Substitutions in a minibinder against a bacterial carboxymuconolactone decarboxylase-like protein

The target was a bacterial carboxymuconolactone decarboxylase-like domain-containing protein.

Target sequence: MKAFKIYNSDNAKYPANNLLADIDNNLGFVPNVFAVIAESAPALKSFIELNEQFAESAFNPTSREIIQIVVSAENQCNYCVAGHTAFAEMQNVSPEIINALRSNQPIADTKLEALNQFTRLLVRNKGMVSDNEVQKFLDVGYTPAHVIEVILGICVKTFSNFANNVIGIPLDDEFAEYAWGSWNRA

Starting binder sequence: MKTMTFFSLKRYLQRRLNAIVDRRSNDDDDDDDDDDDDDDDDVAIIAVLRVIISPLLKRMSKYMF

Here is the predicted structure of the unmutated complex.
Amino acid sequence: MKAFKIYNSDNAKYPANNLLADIDNNLGFVPNVFAVIAESAPALKSFIELNEQFAESAFNPTSREIIQIVVSAENQCNYCVAGHTAFAEMQNVSPEIINALRSNQPIADTKLEALNQFTRLLVRNKGMVSDNEVQKFLDVGYTPAHVIEVILGICVKTFSNFANNVIGIPLDDEFAEYAWGSWNRA
Amino acid sequence: MKTMTFFSLKRYLQRRLNAIVDRRSNDDDDDDDDDDDDDDDDVAIIAVLRVIISPLLKRMSKYMF
Repeated sequence: MKAFKIYNSDNAKYPANNLLADIDNNLGFVPNVFAVIAESAPALKSFIELNEQFAESAFNPTSREIIQIVVSAENQCNYCVAGHTAFAEMQNVSPEIINALRSNQPIADTKLEALNQFTRLLVRNKGMVSDNEVQKFLDVGYTPAHVIEVILGICVKTFSNFANNVIGIPLDDEFAEYAWGSWNRA
Repeated sequence: MKTMTFFSLKRYLQRRLNAIVDRRSNDDDDDDDDDDDDDDDDVAIIAVLRVIISPLLKRMSKYMF
């Protein structure tokens, strides 16, 4: 944290100051991930727009949070796993699914488990997956648009995951009850 | 004491809604003495909470980092 500041709408430079004010107006606080990224207005604006576009994907809220929690856990981002646990609860994602993702256990629903595994495979292999692995994902009922949107979700979460892992972003009090350490370091 | 954040308020309202819905689904022991006014009040409360919560969730979605 030494080289990095947690900005607010009063001390961030235009136009980042206005972006932080908008976040505050819509959430009632500014999550520290946005406050730190505000060091670069283009980065902050791009990250907000990526989040907005991923929220408009063909995936429903459960599927979007599966992607986001799994990417964050694969990248060992405690901050984003905690935040997305809170967001998953707010969107009525099943506690069973949330607990499975946080504890590295399979999801009972086979189609959602296929999404979990495909997302993890893409992250682990840096996108280098075989035609057969892509076809398996399609065969359970996903579309080519879904493949692109998983990639979009990976990029959105990798942005915040890397920001946290480089900087050590303090977990907001609003997310404290969802704190997460990791799956397993062995 | 800090003012409750919008985020915290939304979570509080959702928990209240879930509790009312769960109570109604488990309401086996009220059938013979239940007042219809209580059921009407619950329906109205559920409707009001859903009207408040759904737009809040939509508004928050682009900031779910």

All structures and binding effects described here were computed, and none was measured.

Step 1 combined F7->V in the binder's first helix with Y63->S in its C-terminal tail, and the result was less likely to bind, by the model. Both substitutions replaced an aromatic ring with a small side chain, which may have removed useful surface. Neither this variant nor the starting binder could be placed reliably on the target, so contacts offered no explanation. The starting sequence remained the working design.

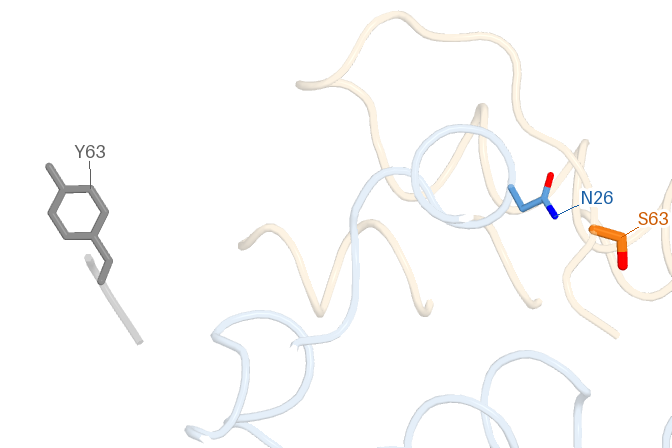
Binder Y63->S near target N26, with the old binder overlaid on the new pose (old side chain gray, new side chain orange, target residues blue). The close-ups each come from a single predicted structure, whose polar contacts are dashed; the discussion ignores those that don't recur across predictions.

Step 2, F6->T + S61->F, left predicted binding about the same. It removed a ring from the first helix and added one to the second, but the binder's position on the target stayed uncertain. The pair was not kept.

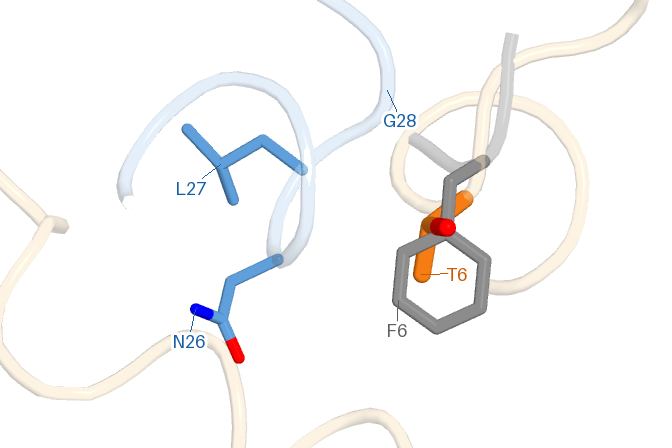
Binder F6->T beside target N26, L27 and G28.

In step 3, F6->K + M60->L made no appreciable difference in silico. A positive charge in the first helix and a conservative hydrophobic exchange in the second still gave no dependable binding geometry, and the working design was unchanged.

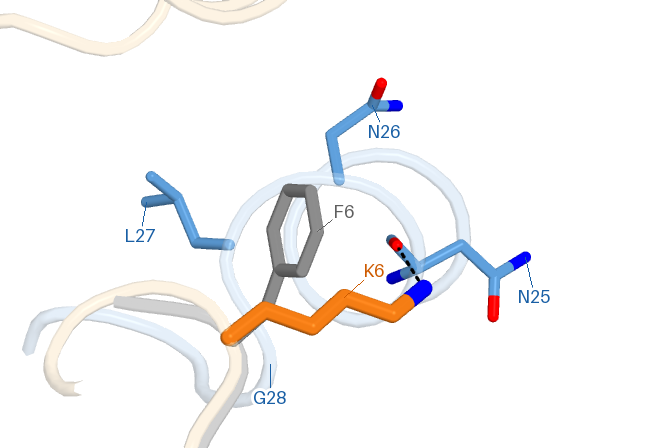
Binder F6->K beside target N25, N26, L27 and G28.

Step 4 tested S61->A at the end of the second helix, which was predicted to be tolerated but neutral. The binder could now be placed, with the alanine just grazing target A55. So marginal a contact offered little to gain, and the substitution was dropped.

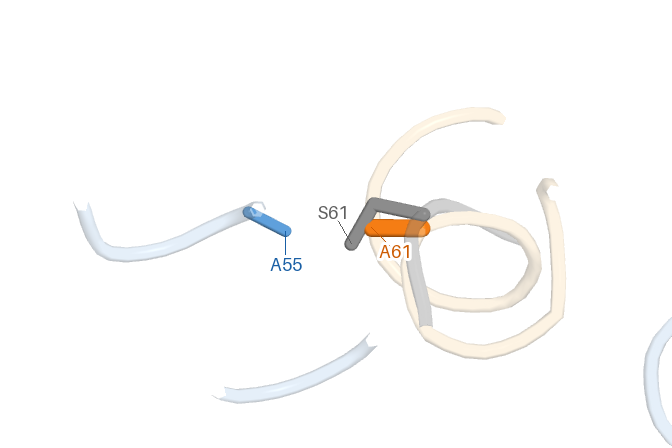
Binder S61->A next to target A55.

Step 5 introduced T5->R + K10->A and was expected to enhance affinity greatly. Where the starting binder had no well-defined position, this one docked with R5, just ahead of the first helix, forming a salt bridge to target E174. A10, within that helix, lightly brushed target M90. The arginine may have supplied a complementary charge, and the alanine may have spared the hydrophobic M90 a long, charged neighbor, but their contributions were not separated. This variant became the working design.

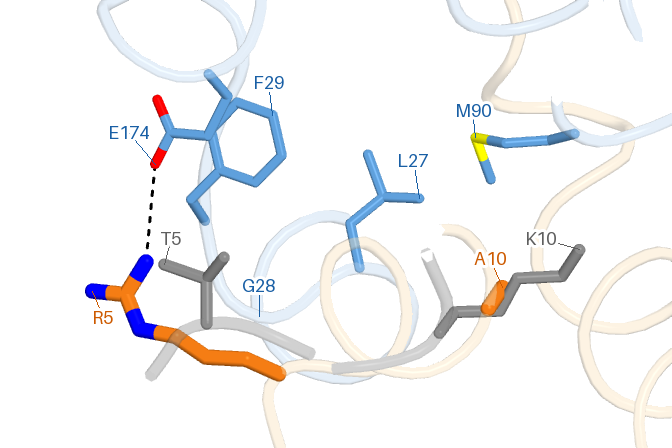
Binder T5->R + K10->A with target L27, G28, F29, M90 and E174.

Step 6, Q14->K in the first helix, underperformed the working design in silico. The glutamine had rested against target M90 and N92. The lysine hydrogen-bonded to N92 but no longer packed against either residue, and binder L57 lost contact with target Q91. The new bond probably did not make up for the looser fit around M90, and Q14 was retained.

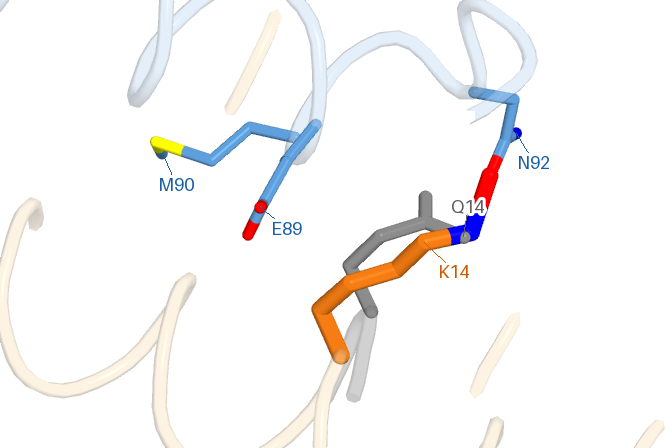
Binder Q14->K with target E89, M90 and N92.

Step 7 made the substitution K58->R in the second helix, with essentially no effect on predicted affinity. The lysine had formed a salt bridge with target E56, whereas the arginine found no lasting partner. That bridge therefore appeared to contribute little, as is common for ion pairs exposed to water. The working design kept K58.

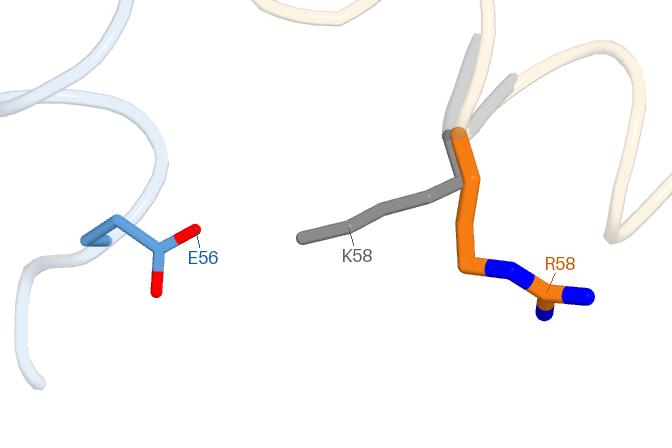
Binder K58->R near target E56.

With N18->A + Y63->E in step 8, the binder was far less likely to bind, by the model. N18, in the first helix, had only skimmed target N92, but Y63 in the tail had lain against target I23, N26, L27, F34 and I48. After the substitutions, the binder could no longer be placed reliably. Exchanging a ring for a carboxylate on this largely hydrophobic patch was the likelier cause, consistent with the decline when Y63 was replaced in step 1, although neither step changed it alone. The pair was rejected.

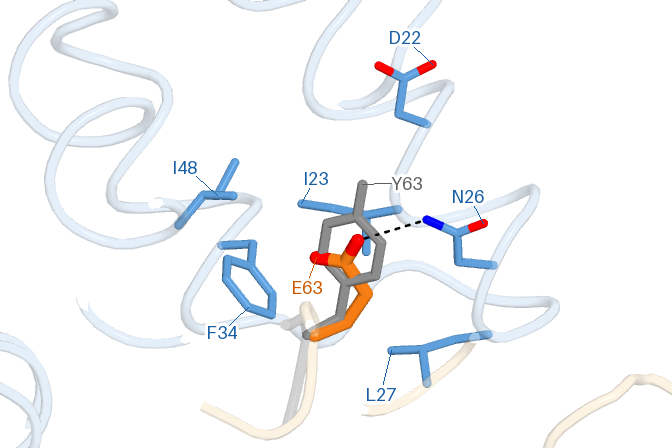
Binder Y63->E with target D22, I23, N26, L27, F34 and I48.

Step 9 tested Q14->R, which was predicted to be advantageous. The arginine preserved the glutamine's packing against target M90 and N92 and added a hydrogen bond to the M90 backbone. Binder M4 also gained a main-chain hydrogen bond with target G28. Because lysine had fared worse here, positive charge alone could not explain the gain. More plausibly, the longer side chain and flat guanidinium group could lie against the surface while reaching a backbone carbonyl. R14 entered the working design.

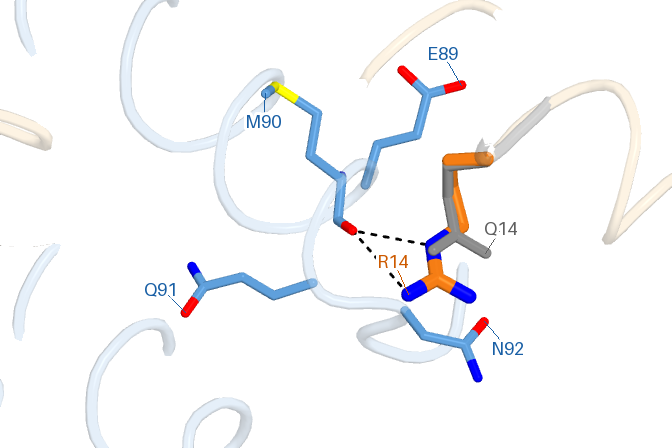
Binder Q14->R with target E89, M90, Q91 and N92.

Step 10 placed L57->M + S61->P in the second helix and was expected to reduce affinity sharply. Local contacts changed little: methionine met target M90 and Q91 as leucine had, and proline grazed target N51 as well as A55. Elsewhere, binder M4 and F6 lost their main-chain hydrogen bonds to target G28 and L27, and binder R59 stopped packing against target N26. New packing by binder R5 and R11 did not offset this. Proline may have distorted the end of the helix and shifted the binder, though an effect of the methionine could not be excluded. Neither substitution was kept.

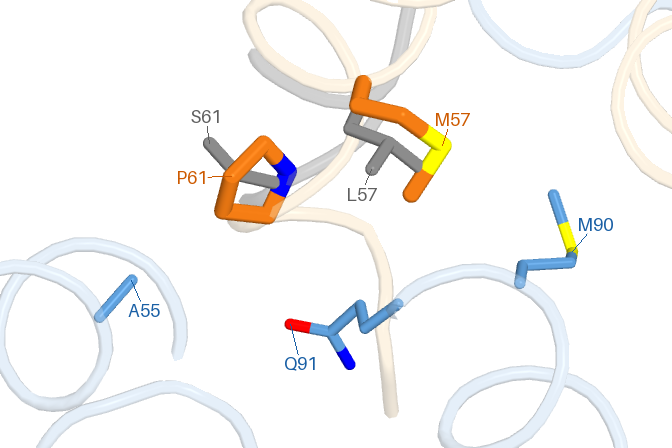
Binder L57->M + S61->P with target A55, M90 and Q91.

In step 11, F6->P + F65->L outperformed the working design in silico. At the start of the first helix, a position that suits proline, P6 still lay against target N26 and L27 but lacked the phenylalanine's main-chain hydrogen bond to L27. At the C terminus, L65 stayed in the pocket formed by target P31, F34, G83, F87 and F175 and kept a backbone hydrogen bond to target K157. It gave up target V33, F47 and Y79, and a hydrogen bond to target H84 was replaced by packing.

Nearby, binder R5 gained packing and a hydrogen bond at target G28, and binder F7 reached target A86, while binder M4, R15 and M60 lost contacts with target G28, E89 and M90, respectively. This mixed picture did not clearly explain the gain. A stiffer helix start or an easier fit in the pocket could each have contributed, and both substitutions were carried forward.

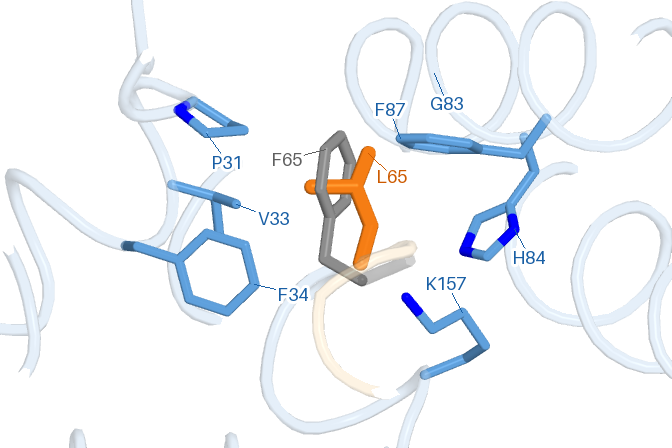
Binder F65->L with target P31, V33, F34, G83, H84, F87 and K157.

Step 12, D28->A, was expected neither to help nor to hurt. The position lay in the acidic far end of the first helix, and neither side chain engaged the target consistently. The aspartate was retained.

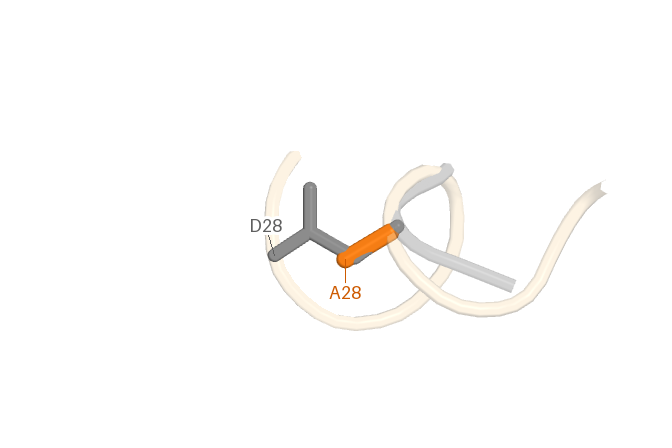
Binder D28->A, with no target residue close enough to be shown.

The substitution in step 13, S25->A, left modelled affinity about where it was. Alanine generally favors a helix more than serine does, but this part of the first helix made no sustained contact with the target in either form. It was not adopted.

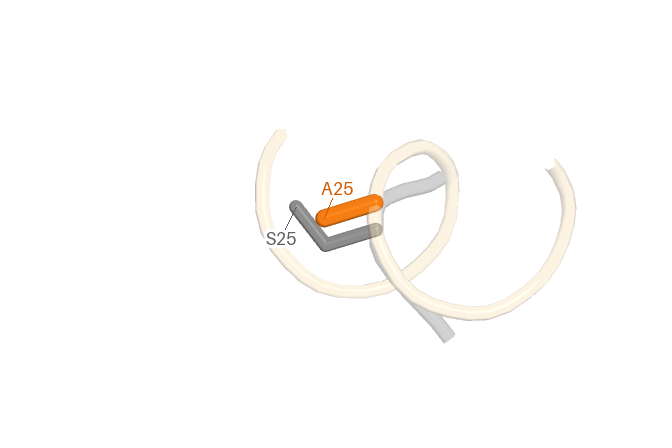
Binder S25->A, with no target residue within drawing range.

Step 14 combined R59->H + L65->Q and was predicted to be damaging. In the second helix, histidine maintained hydrogen bonding and packing with target N26 but lost the arginine's bond to the backbone of target N25. The tail changed more. Q65 left the hydrophobic pocket, lay against target N51, F54 and A55, and hydrogen-bonded to target Q68, while its backbone bonded to target N51, H84 and K157. Binder M64 gained contact with target M90 but lost its bond to H84. The added polar contacts probably could not compensate for an emptied pocket, although the histidine may have shared the blame. The working design stood.

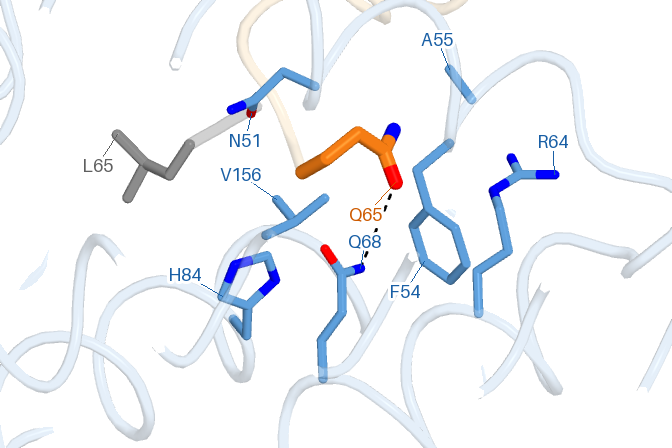
Binder L65->Q with target N51, F54, A55, R64, Q68, H84 and V156, the old binder overlaid on the new pose.

For step 15, R11->M in the first helix was predicted to be tolerated, without benefit. The arginine had leaned on target M90, hydrogen-bonded to the backbone of target E174 and formed a salt bridge with target E177. Methionine exchanged those polar links for broader packing across target E89, M90 and Y178, and binder A10 and M60 also settled against M90. Hydrophobic contact apparently balanced what was lost, and R11 stayed.

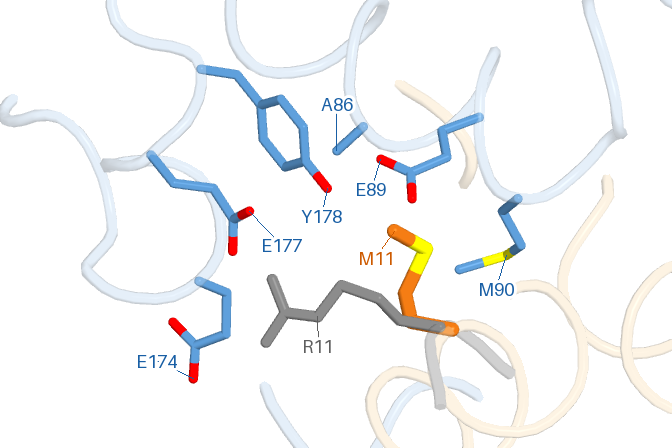
Binder R11->M with target A86, E89, M90, E174, E177 and Y178.

Step 16 paired R11->M + M60->I and performed on a par with the working design in silico. M11 again traded the arginine's polar links for packing, here against target E89 and M90. In the second helix, I60 kept the methionine's contact with target L27 and added M90. Binder F7, L57 and Y63 lost contact with target A86, Q91 and I48, respectively. The gains and losses seemed to cancel, and the pair was set aside.

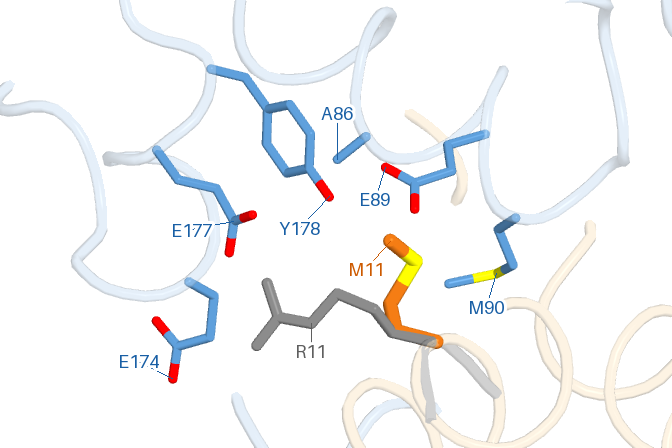
Binder R11->M, from the paired substitution, with target A86, E89, M90, E174, E177 and Y178.

In step 17, D30->N + K62->A left the binder about as likely to bind, by the model. Position 30, in the loop between the helices, had no regular target partner before or after. At the start of the tail, alanine touched target E52 just as lysine had. The lysine had formed no salt bridge there, which may explain why its charge was dispensable. Neither substitution was carried forward.

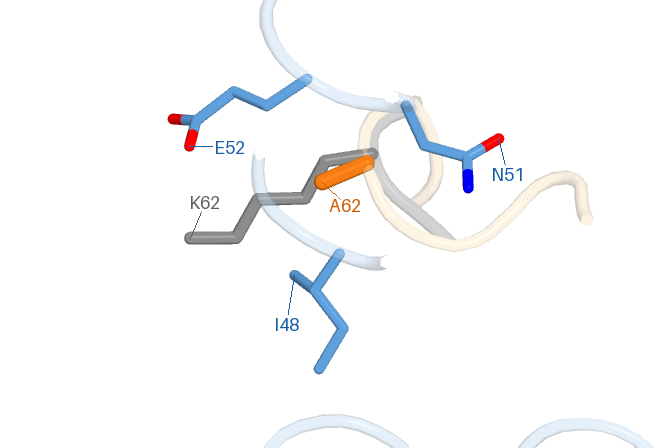
Binder K62->A with target I48, N51 and E52.

Step 18 tested S61->R, and expected affinity was essentially unchanged. Serine had only grazed target A55, whereas arginine lay against it, hydrogen-bonded to its backbone and formed a salt bridge with target E56. It also came close to the like-charged target R64, and binder L57 lost contact with target Q91. Repulsion and the cost of ordering a long side chain may have cancelled the new interactions. S61 was retained.

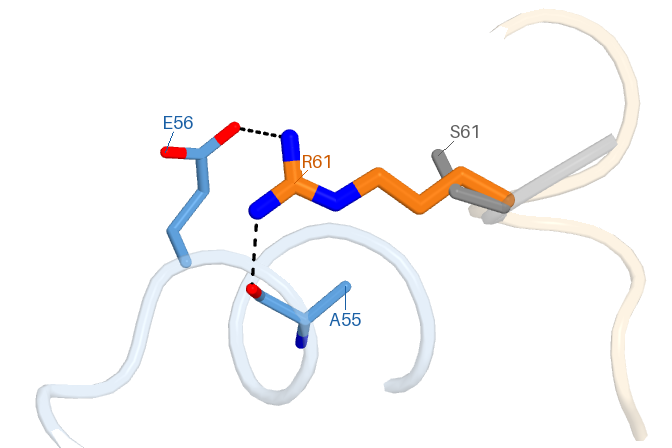
Binder S61->R with target A55 and E56.

The best design overall was the one reached in step 11, carrying T5->R + F6->P + K10->A + Q14->R + F65->L. It far outperformed the starting binder in silico and had a confidently modelled interface.

Final binder sequence: MKTMRPFSLARYLRRRLNAIVDRRSNDDDDDDDDDDDDDDDDVAIIAVLRVIISPLLKRMSKYML

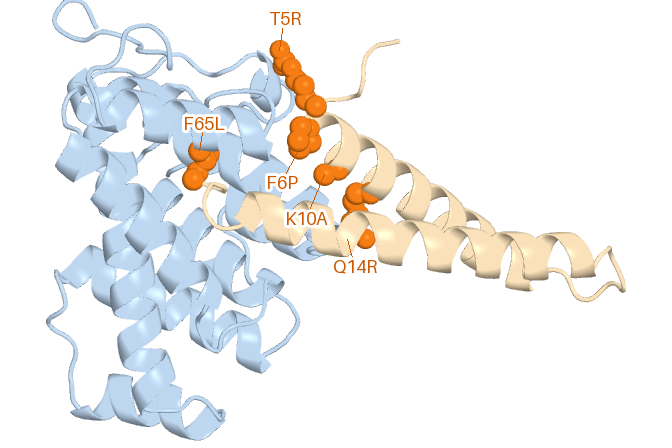
The final complex, with the target in pale blue, the binder in pale orange and side chains that differ from the start as orange spheres.

Taken together, the predictions favored a binder that covered the target's hydrophobic surface with both its first helix and its C-terminal end. In the tail, they favored leucine at binder position 65, in the pocket around target P31, F34, F87 and F175, and an aromatic residue at 63, against target I23, L27 and I48. Binder M64, L57 and M60 extended this surface over target F87, Q91, M90 and L27. In the first helix, F7 lay among target F29, A86, F87, M90, E174 and F175 and made a main-chain hydrogen bond with target L27, with P6 alongside.

Around this core, the predictions favored arginine over glutamine or lysine at binder position 14, the only gain traced to a single substitution. Arginine at 5, near target G28, and alanine at 10 were favored as a pair. Binder R15 formed salt bridges with target E89 and E177, and binder R59 bonded to target N25 and N26, though neither was tested alone. Position 11 accepted either arginine or methionine against target M90.

The predictions argued against lysine at binder position 14 and, on the evidence of paired substitutions, against polar or acidic replacements at 63 and 65, a smaller residue at 7, and proline at 61. Changes at binder positions 25, 28, 30, 58 and 62, or an added salt bridge from 61 to target E56, brought no predicted benefit.